# Mutations in a minibinder against Brachybacterium MutT

The target was the DNA mismatch repair protein MutT from Brachybacterium.

Target sequence: MTRETAAVPAPRRVRAVAVVVEDDQVLVIRRVKDARRYAVLPGGGVEHGESAETACLRELKEETGLIGTLLAPLIVDDASPDVRYFHVEAHGAPTLGGPEVERSHRDNVYSPSWIRLDDLPSVHLVPEDAHRAVRAAACRRDREL

Starting minibinder: MEEYLKERGYSEEEIQAWYEFFKSMVKENDIETLMKFGEKIKKKYGEAIYDFFLYVLGEVLLQ

Backbone model:
Amino acid sequence: MTRETAAVPAPRRVRAVAVVVEDDQVLVIRRVKDARRYAVLPGGGVEHGESAETACLRELKEETGLIGTLLAPLIVDDASPDVRYFHVEAHGAPTLGGPEVERSHRDNVYSPSWIRLDDLPSVHLVPEDAHRAVRAAACRRDREL
Amino acid sequence: MEEYLKERGYSEEEIQAWYEFFKSMVKENDIETLMKFGEKIKKKYGEAIYDFFLYVLGEVLLQ
């Protein structure tokens, strides 16, 4: 039971972000908005009553068509406290975005894209902590061996 | 369990992140799904993390 009135809800939502790294590539969502080109990792806001883990996989499927498997939480230095990053394994080809509206939505929609890790510094991946999350997932060593 | 992981080089921050992650997984999934997940984690991240998963599984079931 909440002890608060509902008149002034907190504005911040936790974002759950899927870090899908496979074969030295990372899955990103390339976007163009108002003539700005950038990329983000798949992800989105955690909905009411939903865990960040569930939101992570739901957003991955919505944005890329891929069904992922959670592997691990990712610890990201200097990450916003409102963002949770997860190492995710996904199989299959990502779904191309903009299937039948590509002409009229060219300025606001881009498709999922595999980017080589070596090319990541040249991509406008945002936010900055997403770069560190990708590095954390790509360094898949544990301390056991 | 925390000492076991610290001896293997895991930081307290890492241990806490794994703990919260495993608690969420255990509470949100049935036992059949959790056993498959556990086998994948053991293969991917090794015995120490798998042992921690089993520890958390037992802890949640006791509550």
């Amino acid at each position: 039971m909440t002890r608060e009135t509902a008149a002034v809800p907190a504005p911040r939502r936790v974002r759950a972000v899927a870090v899908v790294v496979e074969d030295d590539q990372v899955l990103v969502i390339r976007r163009v908005k108002d003539a700005r080109r950038y990329a983000v990792l798949p992800g989105g806001g955690v909905e009411h009553g939903e865990s960040a883990e569930t939101a992570c996989l739901r957003e991955l499927k919505e944005e890329t068509g891929l069904i992922g498997t959670l592997l691990a939480p990712l610890i990201v230095d200097d990450a916003s406290p409102d963002v949770r990053y997860f190492h995710v394994e996904a199989h299959g080809a990502p779904t191309l975005g903009g299937p039948e509206v590509e002409r009229s939505h060219r300025d606001n929609v881009y498709s999922p894209s595999w980017i080589r890790l070596d090319d990541l510094p040249s991509v406008h991946l945002v936010p900055e902590d997403a770069h560190r999350a990708v590095r954390a997932a790509a360094c898949r060593r544990d301390r056991e061996l | 369990m925390e000492e076991y992981l610290k001896e293997r080089g895991y930081s307290e921050e890492e241990i806490q992140a794994w703990y919260e992650f495993f608690k969420s997984m255990v509470k949100e999934n049935d036992i059949e799904t959790l056993m498959k997940f556990g086998e994948k984690i053991k293969k991917k991240y090794g015995e120490a993390i798998y042992d921690f998963f089993l520890y958390v599984l037992g802890e949640v079931l006791l509550q």

Every structure and every effect on binding described here was computed with a prediction model, not measured.

## Step 1: p.Glu14Leu

Leucine replaced Glu14 in the binder's second helix. The starting design could not be placed reliably on the target, so the glutamate had no known partners. The mutation was worth a look, because it was predicted to impair binding. The variant's placement was also uncertain, leaving no contacts to explain the decline. The starting design remained the baseline.

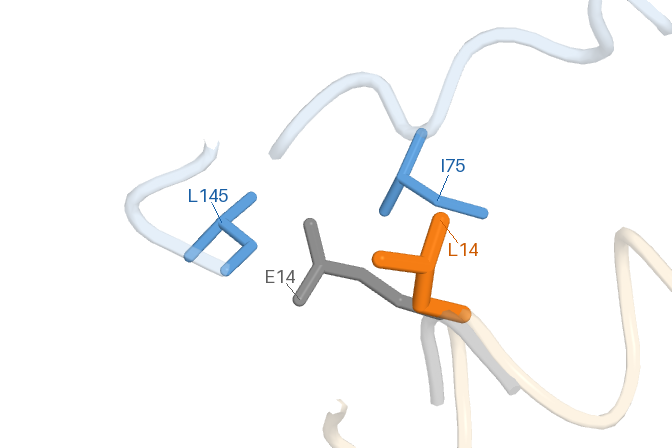
Close-up of p.Glu14Leu, with the old side chain in gray, the new one in orange and target residues Ile75 and Leu145 in blue. Here and below, any dashes link polar atoms that lie close in one sampled model; the text counts only contacts that most of the models share.

## Step 2: p.Lys44Asn

Lys44, in the binder's third helix, also had no assignable contacts before it became asparagine. We flagged p.Lys44Asn as probably tighter than the baseline in the prediction. The binder now had a defined position, with Asn44 grazing target Leu71, Arg140, Arg141 and Glu144. Removing a long, positive side chain near those arginines may have relieved repulsion or crowding. This variant became the baseline.

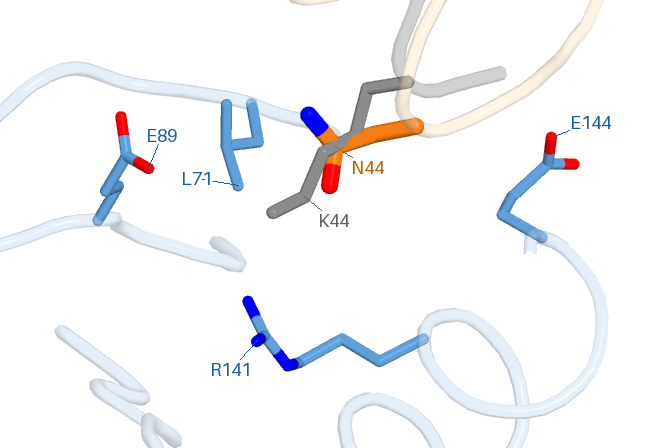
Close-up of p.Lys44Asn with target Leu71, Glu89, Arg141 and Glu144.

## Step 3: p.Trp18Phe

Binder Trp18, in the second helix, rested against Ala72 and Pro73 on a target strand and was changed to phenylalanine. Our model suggested that this did not appreciably affect recognition of the target.

Phe18 kept only Ala72. Elsewhere, binder Tyr10 reached target Arg143, and binder Glu13 and Glu14 reached target Ile75. Binder Phe21 lost target Phe86, while binder Ser24 lost both its hydrogen bond and its packing with target Glu53. These gains and losses may have offset each other. Trp18 was retained.

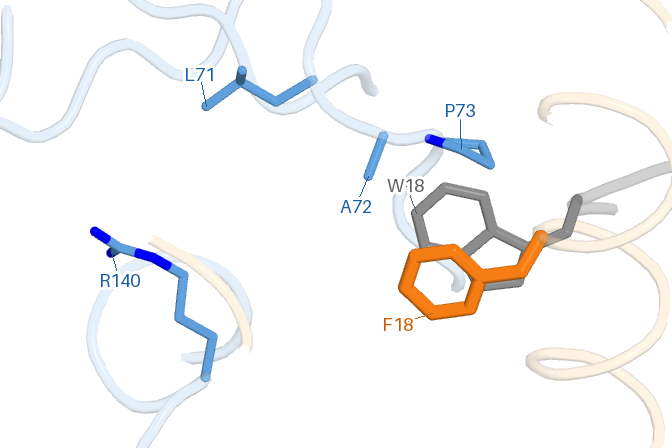
Close-up of p.Trp18Phe with target Leu71, Ala72, Pro73 and Arg140.

## Step 4: p.Phe21Val

Valine replaced Phe21, whose ring projected from the binder's second helix onto target Glu53, Leu70, Leu71, Ala72, Pro73 and Phe86. With p.Phe21Val, the modelled binder appeared to bind much less tightly. It no longer docked convincingly. Valine is hydrophobic but short, and probably could not fill this broad, mostly nonpolar patch. The mutation was dropped.

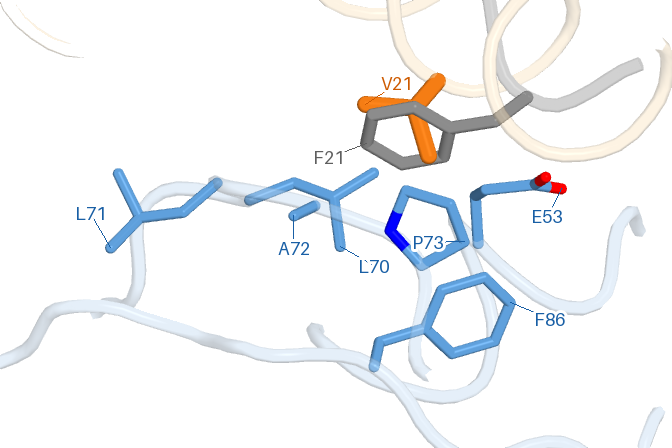
Close-up of p.Phe21Val with target Glu53, Leu70, Leu71, Ala72, Pro73 and Phe86.

## Step 5: p.Lys43Arg

Lys43, in the binder's third helix, only brushed target Glu144 and was exchanged for arginine. The notable result was that predicted binding hardly moved. Arg43 made no lasting contact with the target. The swap preserved the positive charge, and the faint contact it gave up had probably contributed little. The baseline kept Lys43.

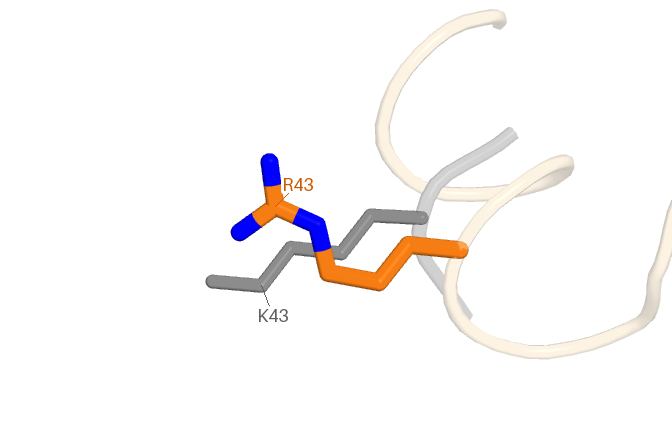
Close-up of p.Lys43Arg, with no target residue near enough to be drawn.

## Step 6: p.Ala17Gln

Ala17, in the binder's second helix, sat against target Pro73 and the loop residue Ile75. Glutamine took its place. The prediction flagged this mutation as probably far looser than the baseline. No dependable binding position remained. Alanine's methyl group lets a helix lie close to a nonpolar surface, and the longer, polar glutamine likely did not fit the gap. Ala17 stayed.

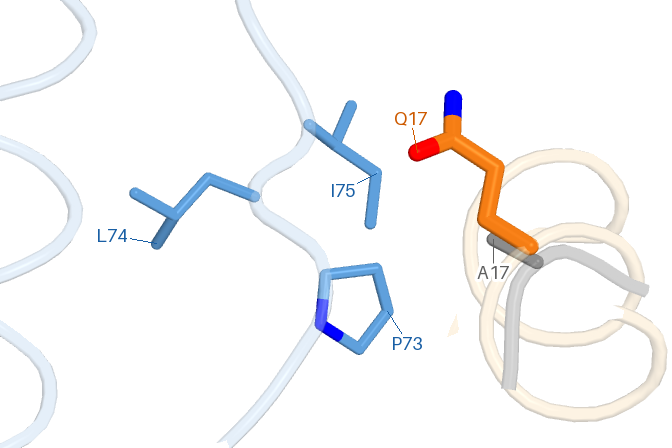
Close-up of p.Ala17Gln with target Pro73, Leu74 and Ile75.

## Step 7: p.Phe21Tyr

This step added a hydroxyl to binder Phe21, the ring lying among target Glu53, Phe86 and the stretch from Leu70 to Pro73. Our model suggested that p.Phe21Tyr severely hindered recognition. The variant could not be positioned with any certainty. The site may have had no room for the hydroxyl, or may have buried it without a suitable hydrogen-bond partner. Aromatic character alone was apparently insufficient, and tyrosine was not kept.

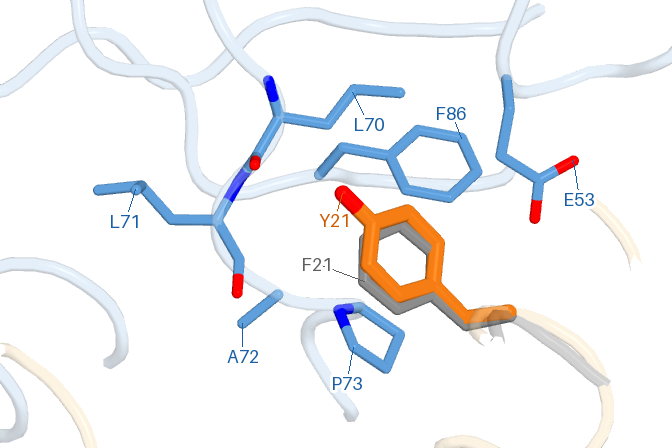
Close-up of p.Phe21Tyr laid onto the baseline's pose, with target Glu53, Leu70, Leu71, Ala72, Pro73 and Phe86.

## Step 8: p.Asn44Ala

Binder Asn44, in light contact with target Leu71, Arg140, Arg141 and Glu144, was trimmed to alanine. With this mutation, the binder appeared to bind less tightly in the model. Its position on the target became uncertain again. Since alanine also lacks lysine's charge and length, removing those could not fully explain step 2. The asparagine amide probably contributed something itself along this partly charged edge, and it was retained.

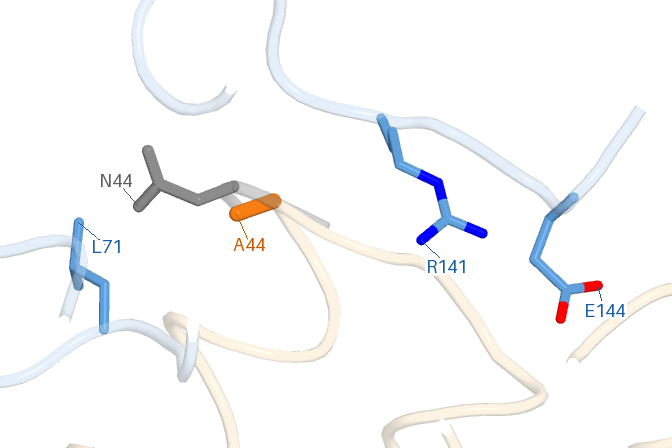
Close-up of p.Asn44Ala with target Leu71, Arg141 and Glu144.

## Step 9: p.Ser24Thr

Ser24, in the binder's second helix, lay against Glu53 on a target helix and hydrogen-bonded to it. It was replaced with threonine. The mutation deserved attention, because it greatly improved predicted binding.

Thr24 still pressed against Glu53, but the hydrogen bond was gone, so the contacts alone did not explain the gain. One possibility was that threonine's extra methyl group fitted more snugly against the glutamate's carbon chain. This variant, carrying Asn44 and Thr24, became the baseline.

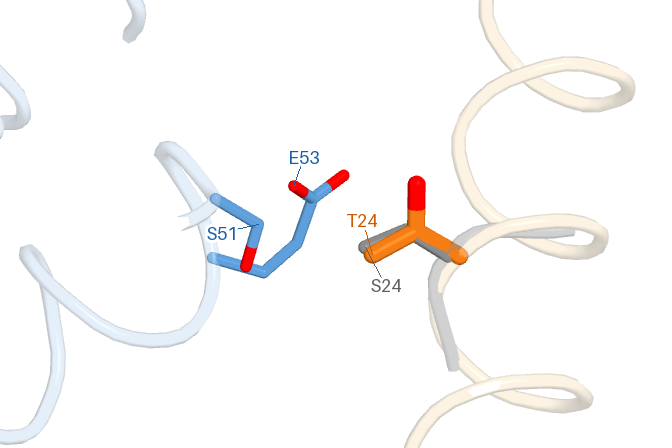
Close-up of p.Ser24Thr with target Ser51 and Glu53.

## Step 10: p.Trp18Tyr

Binder Trp18, still covering target Ala72 and Pro73, was changed to tyrosine. We flagged p.Trp18Tyr as probably looser than the baseline in the model. Tyr18 touched the same residues, so no lost partner accounted for the decline. Because phenylalanine had been tolerated, though on an earlier baseline, the hydroxyl beside a nonpolar surface was a likelier cause than the smaller ring. The mutation was discarded.

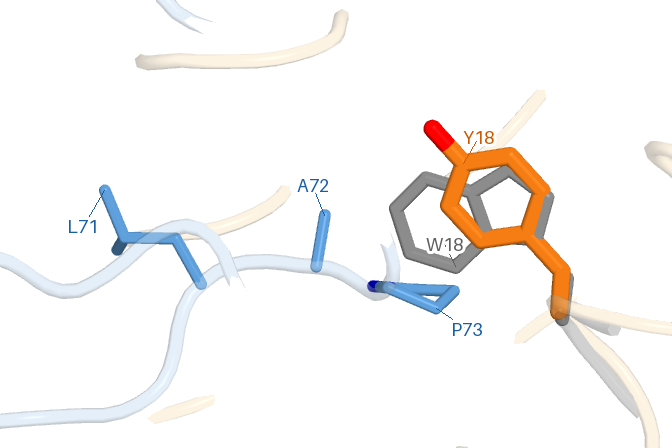
Close-up of p.Trp18Tyr with target Leu71, Ala72 and Pro73.

## Step 11: p.Phe21Met

Methionine replaced binder Phe21, which still contacted target Glu53, Leu70 through Pro73, and Phe86. Our model suggested that recognition was essentially unaffected. Met21 held on to Glu53, Ala72, Pro73 and Phe86 but lost Leu70 and Leu71. Longer than valine and free of tyrosine's hydroxyl, this flexible, nonpolar chain probably filled enough of the site to stand in for the ring. With no clear gain, Phe21 remained.

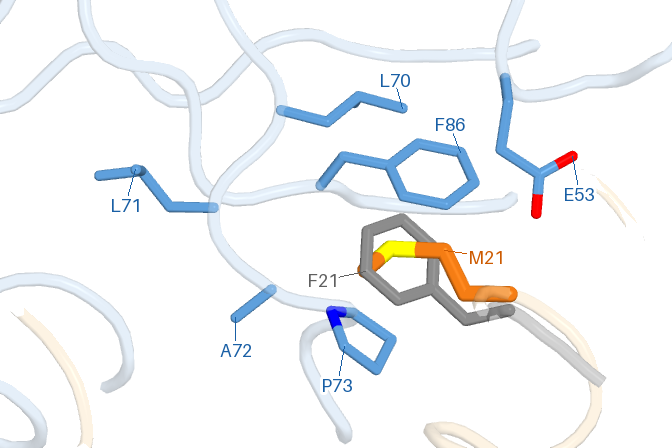
Close-up of p.Phe21Met with target Glu53, Leu70, Leu71, Ala72, Pro73 and Phe86.

## Step 12: p.Phe37Leu

Phe37, in the binder's third helix, made only glancing contact with target Leu70 and was changed to leucine. With p.Phe37Leu, the modelled binder appeared to bind more tightly.

Leu37 lightly touched target Thr69 and Leu70. Binder Met25 gained contact with target Glu53, while binder Lys40 lost contact with target Thr69. Leucine's own contacts were faint, so the benefit may have been indirect, with the smaller side chain letting the helices settle differently. The mutation joined Thr24 and Asn44 in the baseline.

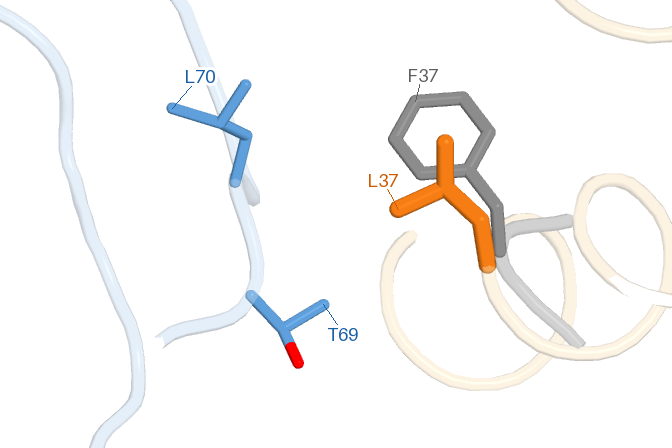
Close-up of p.Phe37Leu with target Thr69 and Leu70.

## Step 13: p.Trp18Lys

Lysine replaced binder Trp18, the ring over target Ala72 and Pro73. This mutation stood out because it was predicted to impair binding badly. The model found no reliable docking arrangement. Lysine removed the flat nonpolar face and brought a positive charge into the neighborhood of target Arg140. Together with the phenylalanine and tyrosine results, this suggested that the position tolerated polar side chains poorly. Trp18 stayed.

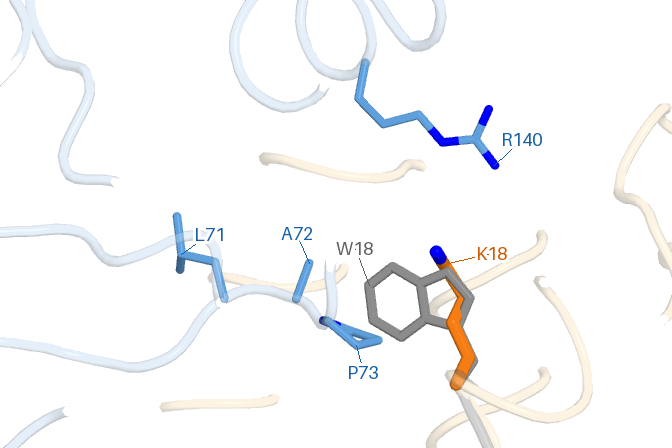
Close-up of p.Trp18Lys laid onto the baseline's pose, with target Leu71, Ala72, Pro73 and Arg140.

## Step 14: p.Val26Ile

Val26, in the binder's second helix, had no consistent contact with the target and was lengthened to isoleucine. The prediction flagged the variant as probably indistinguishable from the baseline. Ile26 did not engage the target either, and a conservative change away from the interface presumably had little to influence. It was not carried forward.

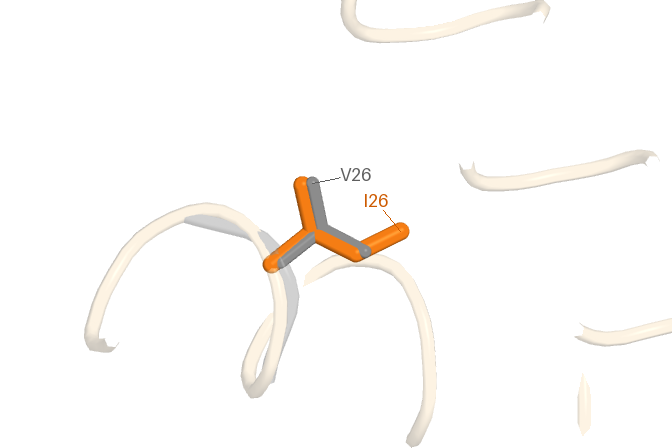
Close-up of p.Val26Ile, with no target residue in drawing range.

## Step 15: p.Glu13Ile

Glu13, near the start of the binder's second helix, leaned on target Ile75 and was replaced with isoleucine. Our model suggested that this made little difference to recognition. Ile13 touched the same residue. At this edge of the interface, the carbon portion of glutamate may already have supplied what little nonpolar contact was useful. The baseline kept Glu13.

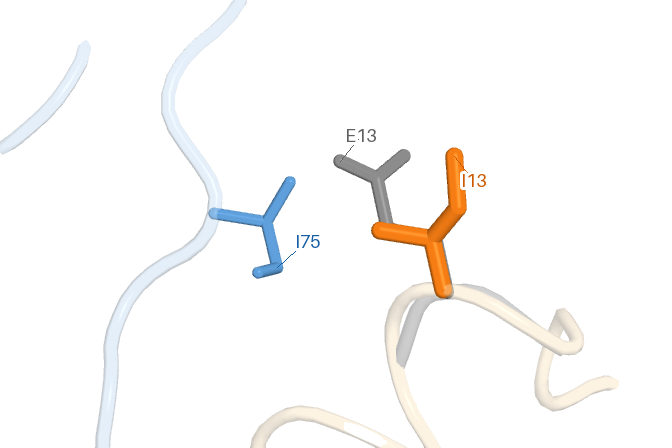
Close-up of p.Glu13Ile with target Ile75.

## Step 16: p.Phe21Glu

Glutamate replaced binder Phe21 in the patch formed by target Glu53, Leu70 through Pro73, and Phe86. With p.Phe21Glu, the binder appeared in the prediction to bind far less tightly. It lost its defined position on the target. Burying a carboxylate among nonpolar residues is costly, and target Glu53 may have repelled it as well. The mutation was rejected.

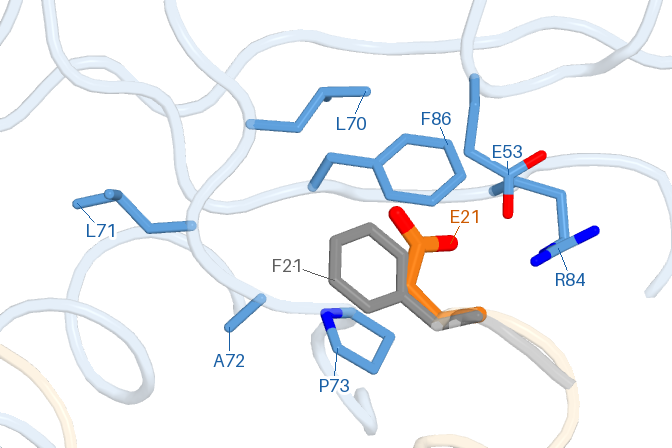
Close-up of p.Phe21Glu laid onto the baseline's pose, with target Glu53, Leu70, Leu71, Ala72, Pro73, Arg84 and Phe86.

## Step 17: p.Ile15Gln

Ile15, in the binder's second helix, made no sustained contact with the target before becoming glutamine. The result was worth noting, because predicted binding stayed about level. Gln15 also remained clear of the target. Glutamine had been costly at position 17 but was tolerated here, probably because it did not have to fit against the target. Ile15 was retained.

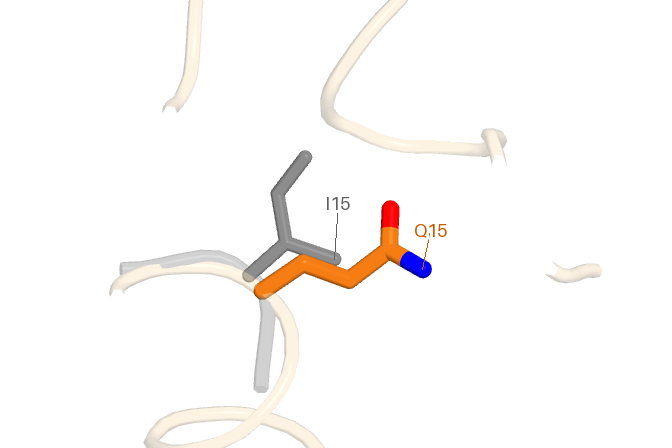
Close-up of p.Ile15Gln, with no target residue close enough to show.

## Step 18: p.Glu32Ser

Glu32, early in the binder's third helix, had no regular partner on the target and was changed to serine. We flagged p.Glu32Ser as probably no different from the baseline in predicted binding. Ser32 found no partner either, and the lost charge was likely too remote to matter. The baseline was unchanged.

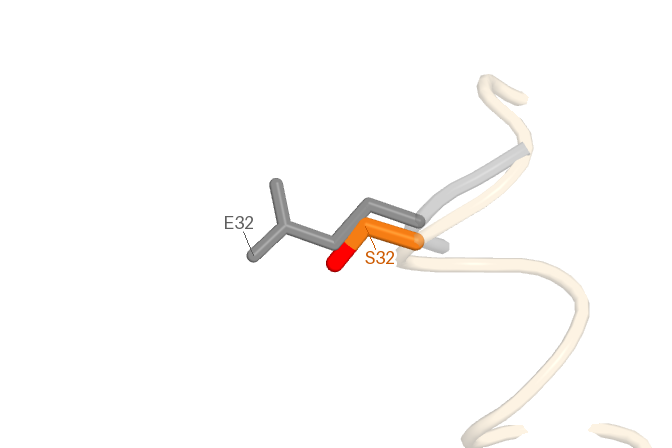
Close-up of p.Glu32Ser, with no target residue nearby to draw.

## The resulting design

The best design carried p.Ser24Thr, p.Phe37Leu and p.Lys44Asn. It was predicted to bind far better than the starting design and had a confidently modelled interface.

Final sequence: MEEYLKERGYSEEEIQAWYEFFKTMVKENDIETLMKLGEKIKKNYGEAIYDFFLYVLGEVLLQ

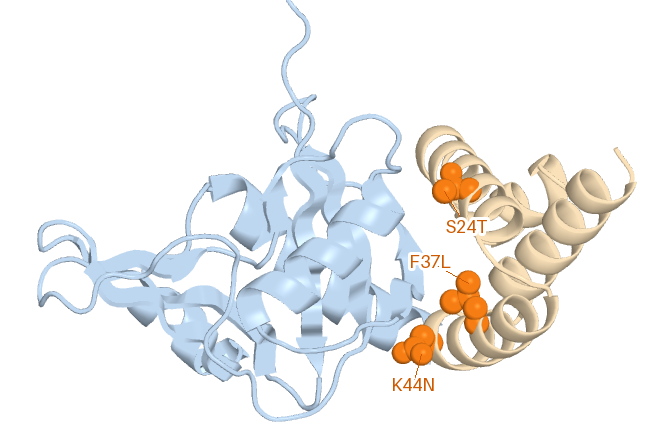
The whole final complex, with the target in pale blue, the binder in pale orange and the side chains that differ from the start as orange spheres.

## What the predictions favored against this target

The modelled interface centered on the target's strand from Leu70 to Pro73, with Glu53, Ile75 and Phe86 around it. The predictions favored covering this surface with closely fitted, nonpolar side chains from the binder's second helix. Position 21 needed a large nonpolar residue, phenylalanine or methionine. Position 18 suited tryptophan or phenylalanine over target Ala72 and Pro73, and position 17 suited a small alanine against target Pro73 and Ile75.

At the margins, the predictions favored threonine over serine at binder position 24, beside target Glu53, and leucine over phenylalanine at 37, near target Thr69 and Leu70. At 44, which ended up against target Leu71, asparagine did better than lysine or alanine.

Other contacts supported the final model, though their individual contributions were not established. Binder Met25 lay against target Glu53 and Leu70, and binder Ile41 against target Leu71. Binder Tyr45 contacted target Leu71, Ala72 and Arg140 and hydrogen-bonded to target His87. Binder Glu28 hydrogen-bonded to target Ser51 and Thr54, while binder Glu14 and Lys40 formed salt bridges with target Arg140 and Glu89, respectively.

The substitutions tried at binder positions 13, 15, 26, 32 and 43 made little predicted difference. The predictions argued against leucine at 14, tested only in the starting design, and above all against disturbing the central patch: a longer polar residue at 17, a hydroxyl or positive charge at 18, or a short, hydroxyl-bearing or acidic side chain at 21.